# A nanobody against an acidic helix of a Bacteroidota ATP-binding protein

The starting design is a 112-residue nanobody that sits across a helix and a neighboring strand of its target, an ATP-binding protein from Bacteroidota. All structures and binding outcomes here are computed predictions, with no experiment behind them.

Target sequence: MTRDQLDNLISQGEHTRLEFKRQLSAADRIARTLAAFANTSGGTILIGVADNGKIVGVSSEFREIEKIEKATDQLVEPALLVSYETITPDGRIVLIINVKESDEKPHYLVDEAGKRTIYIRAKDKSVPTSKLIITPDMATTELLRSPMARTLIQYLRKNDHITADKFAKLINISDYRAGKLLRQLAERGLLMLIDKPRPVRYSLKLTD

Starting nanobody: EVQLVESGGGLVQAGGSLRLSCVASGITLGRSFTAWYRQPPGNERDWVATILRTYTKYADSVKGRFTVSRDNAKNTLYLQMNSLEPEDTATYYCWDRSKDIWGQGTLVTVSS

Folding the sequences together gives this model.
């Protein structure tokens, strides 16, 4: 990256794909942003740049990179890989972190109690969401074309969840076959399985 | 047992090239910083280059001449040394930050 390219990024201000940090704080806060970029459309973090765009530099890119490596390996599941670059305008080190949009969405932030949270980018912020952004594969696309899936989606737009026996009644099939279809959609990432309390229920995974 | 083993040192004329290897066993490289250091005869150990994933950094004295790389499948750290000068004569060591361990070193001698 050249100085002109850095200045161009800074002139854009923070947005959905660009964040400035004077320095990294706790690893869990950085993990939120990295996961949010990976879950949304990717992005770049400039470390050593203040919120107002002033280049302040970092004291050690090594310490910043170690925080990011801890965040991407230990606090995000599946783990993330990011790329690093440095530039030293006027003797001030700016660390540039590039995060690609993930092919393995969703990435969860995992806290010390084992709680899993999905973060996404909303404007210039990383926010938690119950929504999941899914890129359907070919088999999933074929499942979504079926009349049974259309009926299920229409029902779940009006109702929070469904059981296998309710779905069986809606499409006139056995409880066993209805349960199998719901499980297949949950395994493909289109439904969320809710197994407590019983009976087992399914809801739509939300997308924006 | 965790070990780092350097190889590829030898005698080379000024302007020549060498590639050093550092093979790790008992530890997986690629998740922490690994580095090359060198100790010129009668002198202290000097930092040469560092790598973590795609991030690399070099001492000013070797920038543009040396390239550090890692092959994760072979669990091996490399140092490609080009345009060698007599001042590059030293024992070269690899180092792993996570375990704070050193290899035994490989001697590079650059003749004028």
């Amino acid at each position: 990256m050249t100085r002109d390219q850095l200045d161009n990024l800074i002139s854009q201000g923070e947005h959905t794909r660009l964040e400035f940090k004077r320095q990294l704080s706790a690893a869990d806060r950085i993990a939120r942003t990295l996961a949010a970029f990976a879950n949304t459309s990717g992005g770049t973090i400039l470390i050593g740049v203040a919120d107002n765009g002033k280049i302040v530099g970092v004291s050690s890119e090594f310490r910043e990179i170690e925080k990011i490596e801890k965040a991407t390996d230990q606090l995000v599941e599946p783990a993330l890989l990011v790329s690093y670059e440095t530039i030293t305008p006027d003797g001030r080190i700016v660390l540039i972190i590039n995060v690609k949009e993930s092919d393995e969405k969703p990435h969860y932030l995992v806290d010390e109690a084992g709680k899993r949270t999905i973060y996404i980018r909303a404007k210039d912020k990383s926010v938690p969401t119950s929504k999941l952004i899914i890129t359907p594969d070919m088999a999933t696309t074929e499942l979504l074309r079926s009349p049974m899936a259309r009926t299920l989606i229409q029902y779940l737009r009006k109702n929070d969840h469904i059981t296998a026996d309710k779905f069986a009644k809606l499409i006139n099939i056995s409880d066993y076959r209805a349960g199998k279809l719901l499980r297949q959609l949950a395994e493909r990432g289109l439904l969320m399985l809710i197994d407590k309390p019983r009976p087992v229920r399914y809801s739509l995974k939300l997308t924006d | 047992e965790v070990q780092l083993v350097e190889s590829g040192g030898g005698l080379v004329q000024a302007g020549g090239s060498l590639r050093l290897s550092c093979v790790a066993s008992g530890i997986t490289l690629g998740r922490s910083f690994t580095a090359w250091y060198r100790q010129p005869p009668g002198n202290e150990r000097d930092w040469v280059a560092t790598i973590l994933r795609t991030y690399t950094k070099y001492a000013d004295s070797v920038k543009g001449r040396f390239t550090v790389s890692r092959d994760n499948a072979k669990n091996t750290l490399y140092l490609q040394m080009n345009s060698l000068e007599p001042e590059d004569t030293a024992t070269y060591y690899c180092w792993d930050r996570s375990k704070d361990i050193w290899g035994q070193g490989t001697l590079v001698t650059v003749s004028s």

Numbering is sequential along each chain and follows no antibody scheme. The target helix presents a hydrophobic patch, Phe62 and Ile65, among the acidic Glu61, Glu66, Glu69 and Asp73. Binder Phe33 in CDR1 and Thr50, Leu52 and Tyr55 in CDR2 cover the patch, with Tyr55 also reaching the strand. Around them, salt bridges join binder Arg31 to target Asp73, Arg53 to Glu69, Lys57 to Glu61 and Arg97 to Glu66.

Each step edits the binder and is compared with the working design, the best so far.

## CDR3 and the middle of the helix

Step 1 is Arg97Ser, replacing an arginine that lies against target Glu66 and pairs with its charge. Given this edit, the variant is expected to surpass the starting design in binding, and it becomes the working design. Ser97 only grazes Glu66, while binder Arg31 gains a salt bridge to target Glu69 and a hydrogen bond to Thr72. A smaller side chain in CDR3 may let CDR1 settle more closely.

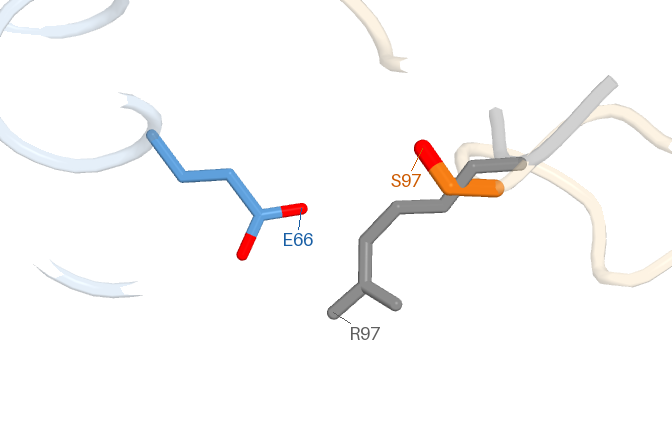
Arg97Ser beside target Glu66, with the old side chain gray, the new one orange and target residues blue. In every panel, a dashed line is a polar contact in that particular model; a bond that most other predictions lack is treated as absent in the text.

## CDR1 and CDR2 along the helix

Step 2 makes two edits, Phe33Ile and Leu52Phe. The old phenylalanine covers target Phe62, Ile65 and Glu66, and the leucine meets Ile65 and Glu69. The predicted outcome is a large decline in binding, and the pair is dropped. No reliable pose emerges. Moving the aromatic bulk may spoil the fit, but the two effects cannot be separated here.

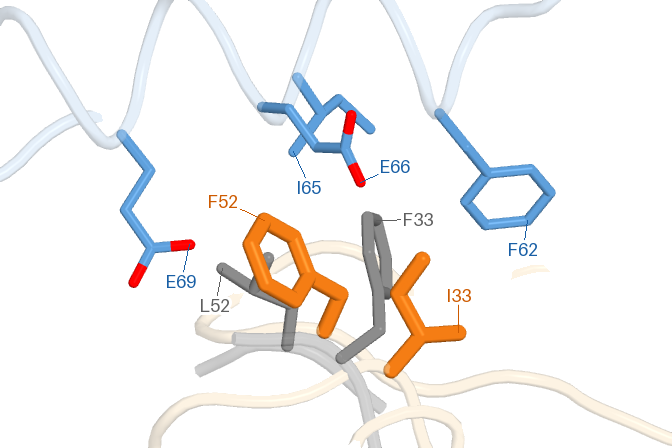
Leu52Phe and Phe33Ile with target Phe62, Ile65, Glu66 and Glu69.

Step 3 evaluates Arg31Thr. The arginine forms salt bridges with target Glu69 and Asp73, and hydrogen bonds with Thr72 and the backbone of Glu69 and Leu80. The computed call is unfavorable, so Arg31 stays. Threonine rests against target Glu69, Lys70 and Asp73 without those polar links, and binder Arg53 loses its hold on target Leu81 and Val82. The contacts gained elsewhere apparently do not compensate.

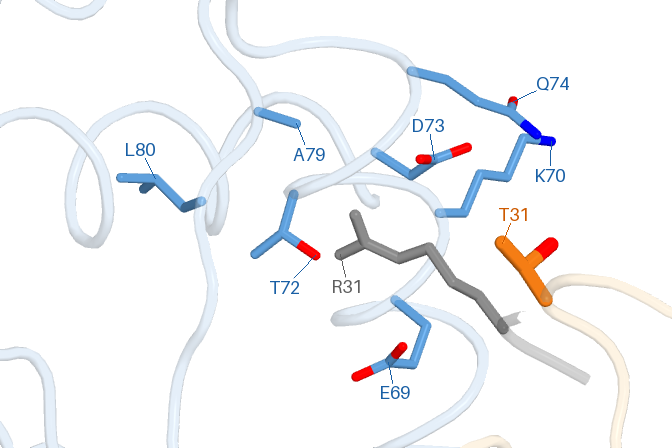
Arg31Thr among target Glu69, Lys70, Thr72, Asp73 and Leu80.

Step 4 is Tyr55Phe. The tyrosine hydrogen-bonds to target Glu61 and nestles among Phe62, Ile65, Tyr84 and Thr86. The model expects binding to fall sharply, and the edit is discarded. The variant cannot be placed with confidence. Since only the hydroxyl is removed, its hydrogen bonding probably helps anchor CDR2.

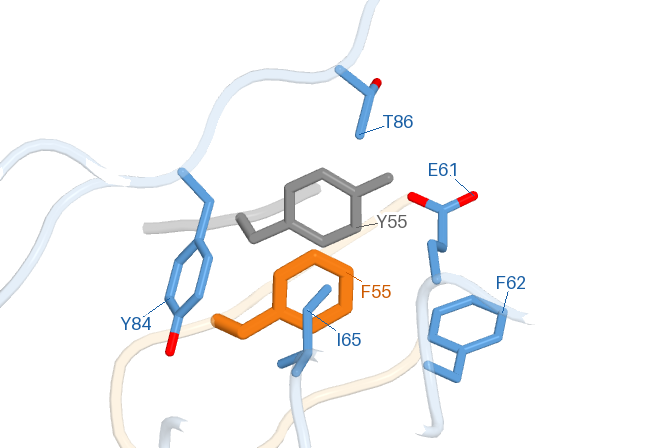
Tyr55Phe with target Glu61, Phe62, Ile65, Tyr84 and Thr86.

Step 5 pairs Gly30Arg with Leu52Ile. The glycine has no steady target contact, and the leucine touches target Ile65 and Glu69. This binder is predicted to be tighter than the working design, and both edits are carried forward. Arg30 makes a salt bridge to target Asp73, and Ile52 spreads across Phe62, Ile65, Glu66 and Glu69. Binder Tyr55 adds a hydrogen bond to target Thr86, while Arg31 gives up those to Thr72 and Leu80. The new charge, the branched shape or both could be responsible.

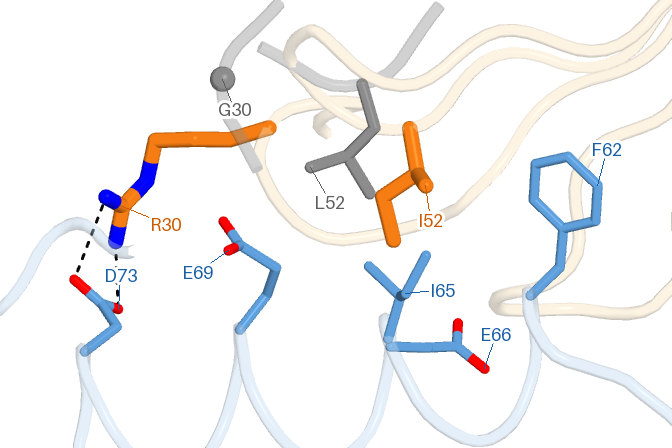
Leu52Ile and Gly30Arg with target Phe62, Ile65, Glu66, Glu69 and Asp73.

Step 6 combines Arg30Leu and Tyr55His. The arginine pairs with target Asp73, and the tyrosine spans helix and strand, hydrogen-bonding to Glu61 and Thr86. Given these edits, binding is expected to fall far short of the working design, and neither is kept. No dependable pose is found. Histidine may be too short to stand in for tyrosine, though the lost charge could also matter.

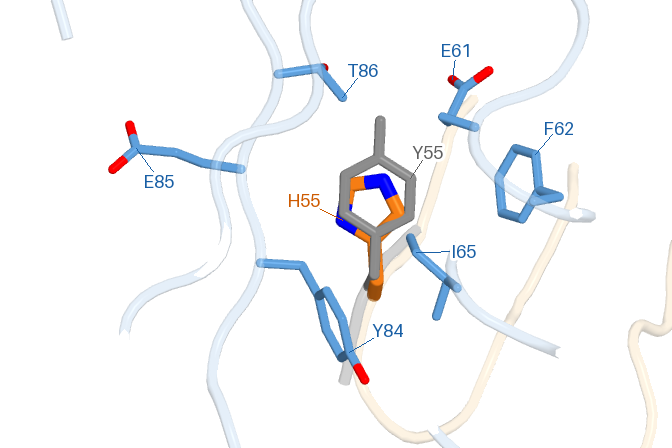
Tyr55His, laid onto the earlier design's pose, near target Glu61, Phe62, Ile65 and Tyr84 to Thr86.

Step 7 makes the edit Arg31Leu, where the arginine contacts target Glu69 and Asp73 and forms salt bridges with both. The modelled outcome is an improvement in binding, and Leu31 joins the working design. It lies against target Glu69, Lys70 and Asp73, as threonine did, so the partners alone do not explain the difference. Leucine may cover their aliphatic portions better, and binder Arg30 now supplies a charge for Asp73.

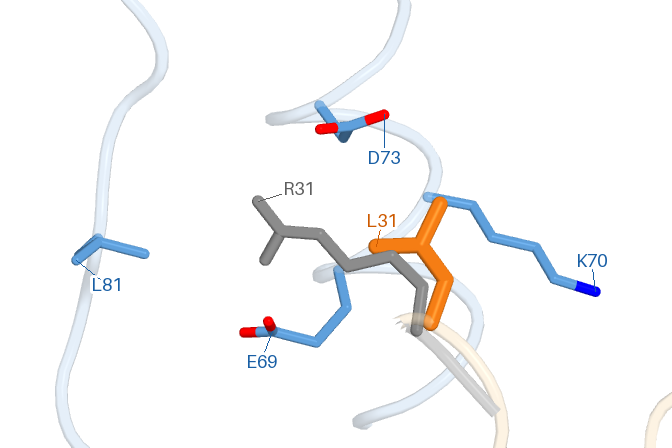
Arg31Leu with target Glu69, Lys70, Asp73 and Leu81.

## Around target Phe62 and Glu69

Step 8 evaluates Thr50Ala, at a threonine that leans on target Phe62. The predicted effect on binding is neutral, and the working design stands. Alanine keeps the contact, suggesting that the threonine hydroxyl adds little.

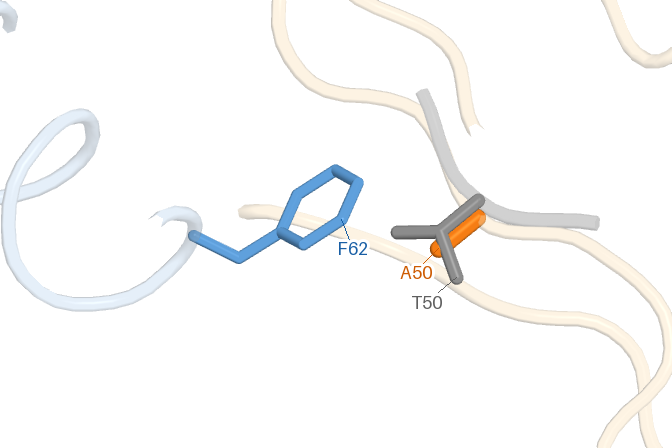
Thr50Ala beside target Phe62.

Step 9 brings together Ile51Met, Ile52Leu and Arg53Lys. Ile51 just brushes target Phe62, Ile52 covers Phe62, Ile65, Glu66 and Glu69, and Arg53 holds Glu69 and the Val82 backbone. The model expects binding to drop steeply, and all three are set aside. There is no trustworthy pose to interpret. Earlier designs dock with Leu52, so that edit is not an obvious sole cause.

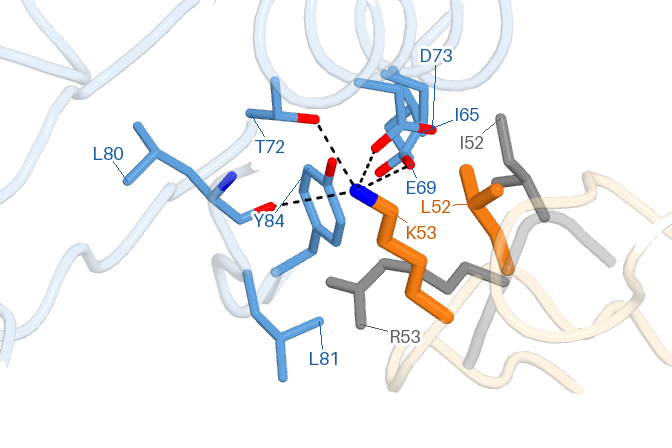
Arg53Lys and Ile52Leu with target residues including Ile65, Glu69, Leu81 and Tyr84.

Step 10 is Ile52Thr with Tyr55Phe, changing the isoleucine over the target's hydrophobic patch and the tyrosine bonded to target Glu61 and Thr86. The binder is predicted to be much looser, and the edits are dropped. Its placement is unresolved. Tyr55Phe had that effect alone, so the cost of a polar threonine at 52 remains unknown.

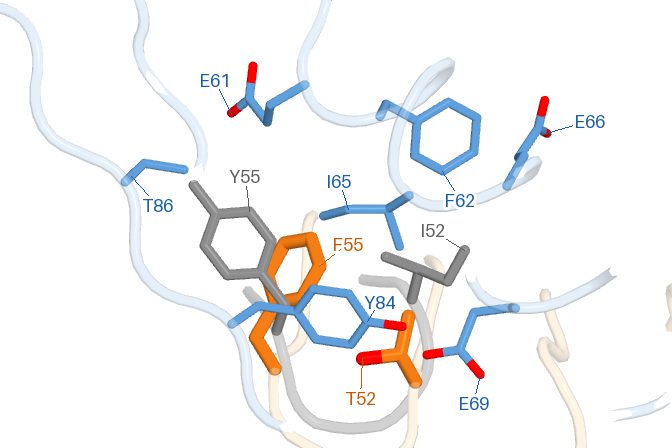
Tyr55Phe and Ile52Thr with target Glu61, Phe62, Ile65, Glu66, Glu69, Tyr84 and Thr86.

Step 11 is Ile52Phe alone, where the isoleucine meets target Phe62, Ile65, Glu66 and Glu69. Given this edit, the variant is expected to bind far less well, and Ile52 stays. No convincing complex forms. A rigid ring is probably too bulky against the helix, which could also account for step 2.

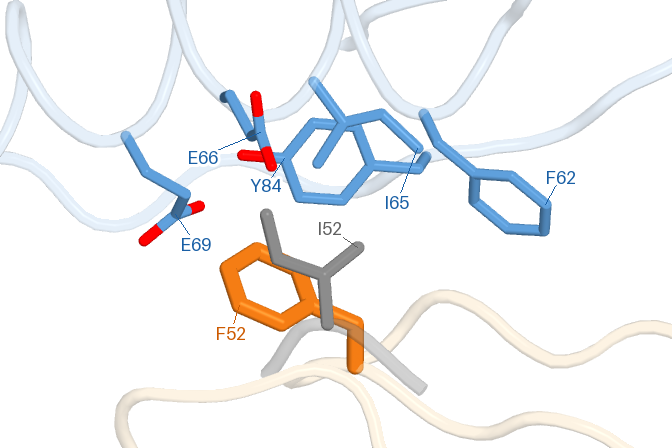
Ile52Phe with target Phe62, Ile65, Glu66, Glu69 and Tyr84.

## From target Asp73 across to the strand

Step 12 makes the edits Arg30Tyr, Leu31Tyr and Thr50Ala. Beforehand, Arg30 pairs with target Asp73, Leu31 touches Glu69, Lys70 and Asp73, and Thr50 meets Phe62. The computed outcome is essentially no change in binding, and the working design stands. Tyr30 reaches target Ile173 and Ser174, Tyr31 hydrogen-bonds to Asp73 and Ser174, and Ala50 stays on Phe62. The new contacts may offset the lost salt bridge and reduced packing on Glu69.

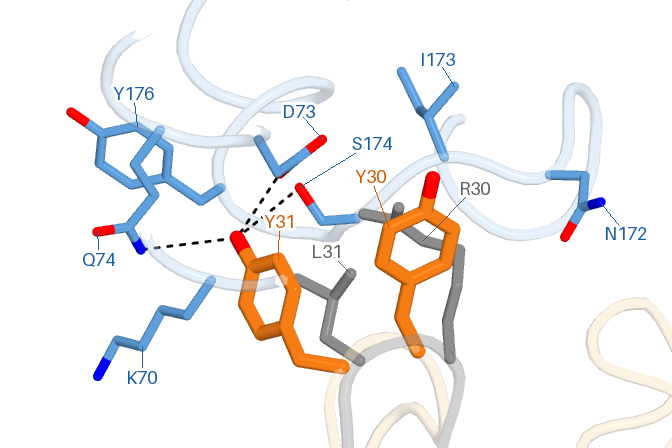
Leu31Tyr and Arg30Tyr, with the old binder laid onto the new pose, near target Lys70, Asp73, Ile173 and Ser174.

Step 13 evaluates Arg53Gln. The arginine makes a salt bridge to target Glu69 and a hydrogen bond to the Val82 backbone. The modelled call is neutral, so the working design is unchanged. Glutamine hydrogen-bonds to Glu69, which binder Ile52 no longer touches. An uncharged donor appears to serve this carboxylate adequately.

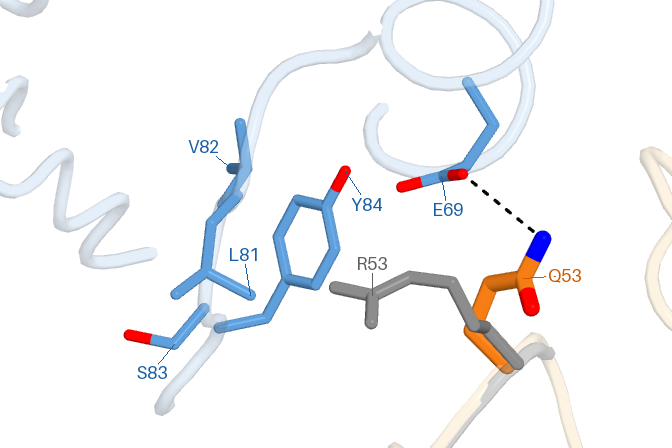
Arg53Gln with target Glu69 and Leu81 to Tyr84.

Step 14 combines Phe33Ile, Thr50Ala and Arg53Gln. Phe33 lies on target Phe62, Arg63 and Glu66, Thr50 on Phe62, and Arg53 engages Glu69 and Val82. The model expects binding to rise, and all three edits are carried forward. Ile33 and Ala50 keep their predecessors' partners, and Gln53 hydrogen-bonds to target Glu69. The edits at 50 and 53 are each neutral alone, which points to Ile33 or to the smaller side chains fitting better together. The contacts do not settle which.

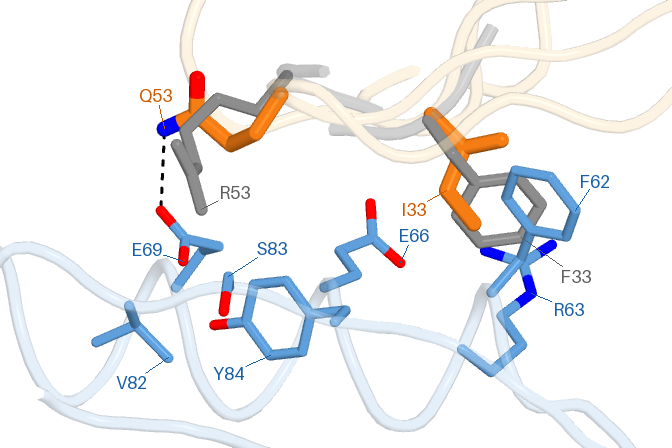
Phe33Ile and Arg53Gln with target Phe62, Arg63, Glu66, Glu69 and Val82 to Tyr84.

Step 15 is Ser32Ala, Ile33Gly and Ile52Leu. The serine scarcely reaches target Glu66, while the isoleucines between them cover Phe62, Arg63, Ile65 and Glu66. The prediction is a far looser binder, and none of the edits is kept. No pose is well supported. Glycine plausibly leaves a gap over target Phe62 and makes the backbone more flexible, though its effect is not isolated.

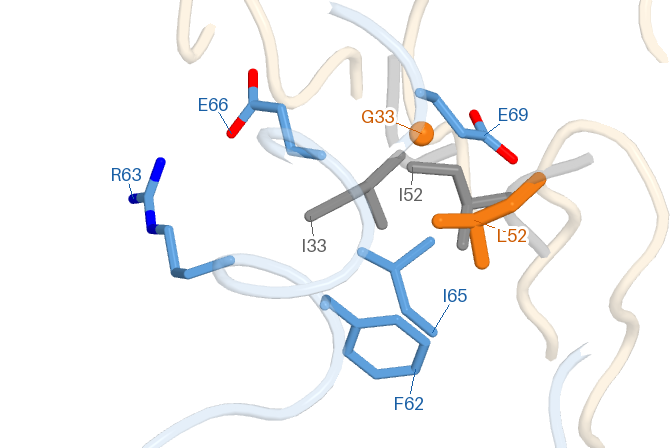
Ile52Leu and Ile33Gly with target Phe62, Arg63, Ile65, Glu66 and Glu69.

Step 16 is Tyr55Arg. The tyrosine bonds to target Glu61 and Thr86 and also touches Phe62, Ile65, Tyr84 and Glu85. Given this edit, the variant is expected to trail the working design by a wide margin, so Tyr55 remains. The variant does not dock reliably. Despite the nearby acids, a flexible cation apparently cannot replace a ring with a well-placed hydroxyl.

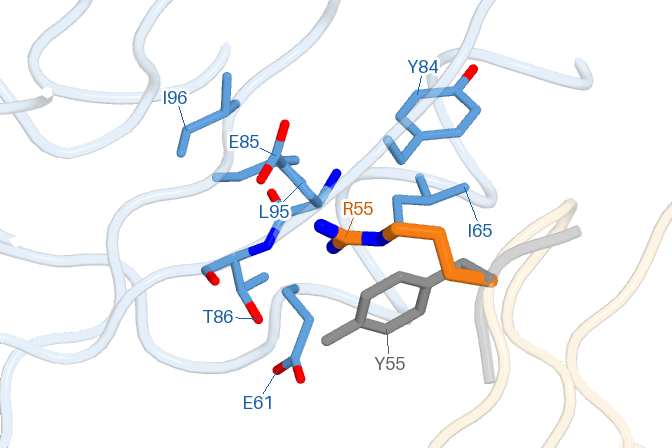
Tyr55Arg, laid onto the earlier design's pose, near target Glu61, Ile65 and Tyr84 to Thr86.

Step 17 makes the edit Ile52Phe in the current background, where the isoleucine touches target Phe62, Ile65 and Glu66. The predicted outcome is a large decline in binding, and the edit is discarded. Again no credible pose appears, so the smaller residues at binder positions 33, 50 and 53 do not seem to make room for the ring.

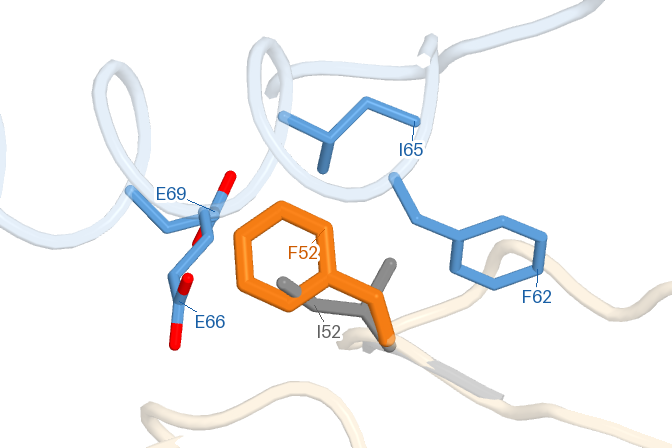
Ile52Phe, laid onto the earlier design's pose, with target Phe62, Ile65, Glu66 and Glu69.

Step 18 evaluates Gln53Lys, at a glutamine hydrogen-bonded to target Glu69. The computed call is neutral, and Gln53 stays. Lysine forms a salt bridge with Glu69, but here a charge pair seems worth no more than a hydrogen bond, perhaps because of the cost of shedding water.

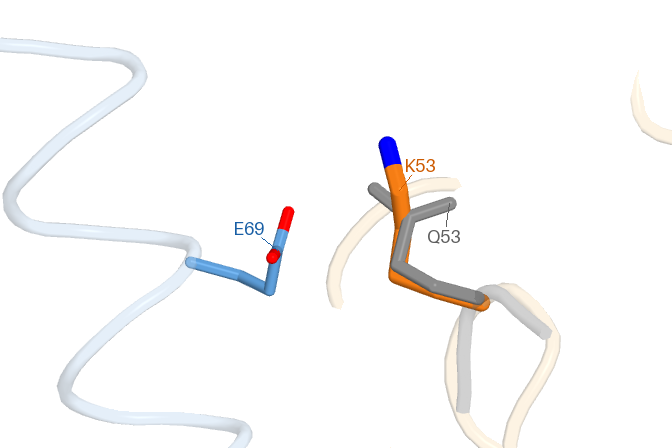
Gln53Lys beside target Glu69.

## The whole interface

The best design comes from step 14 and carries Gly30Arg, Arg31Leu, Phe33Ile, Thr50Ala, Leu52Ile, Arg53Gln and Arg97Ser. Its interface is modelled with confidence, and it is predicted to bind far better than the starting design.

Final nanobody: EVQLVESGGGLVQAGGSLRLSCVASGITLRLSITAWYRQPPGNERDWVAAIIQTYTKYADSVKGRFTVSRDNAKNTLYLQMNSLEPEDTATYYCWDSSKDIWGQGTLVTVSS

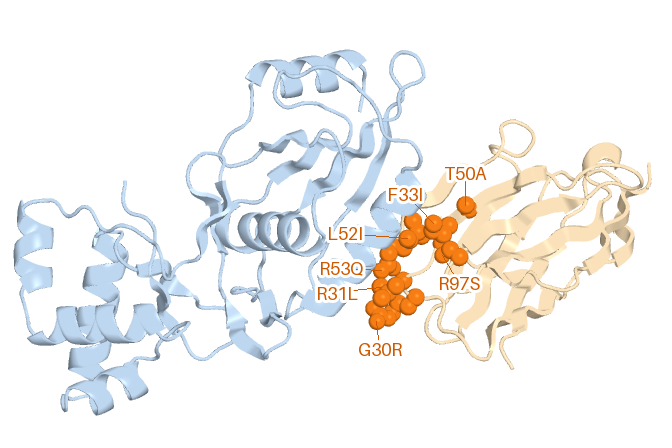
The whole final complex, with the target pale blue, the binder pale orange and side chains that differ from the start as orange spheres.

The predictions favor compact hydrophobic side chains over target Phe62 and Ile65: isoleucine at binder positions 33 and 52, with a small residue at 50. They strongly favor tyrosine at 55, whose ring spans helix and strand while it hydrogen-bonds to target Glu61 and Thr86.

Around this core, the acidic target appears to need only selective charge pairing. Binder Arg30 pairs with target Asp73, with Leu31 packed alongside, and binder Lys57, never varied, pairs with target Glu61. Binder position 53 accepts arginine, glutamine or lysine as a donor to target Glu69. At 97, serine is preferred to arginine and ends up hydrogen-bonded to target Glu66.

The predictions argue against phenylalanine at binder position 52 and against replacing Tyr55, even with phenylalanine. They also disfavor threonine at 31, tested only without Arg30, and, less certainly, glycine at 33.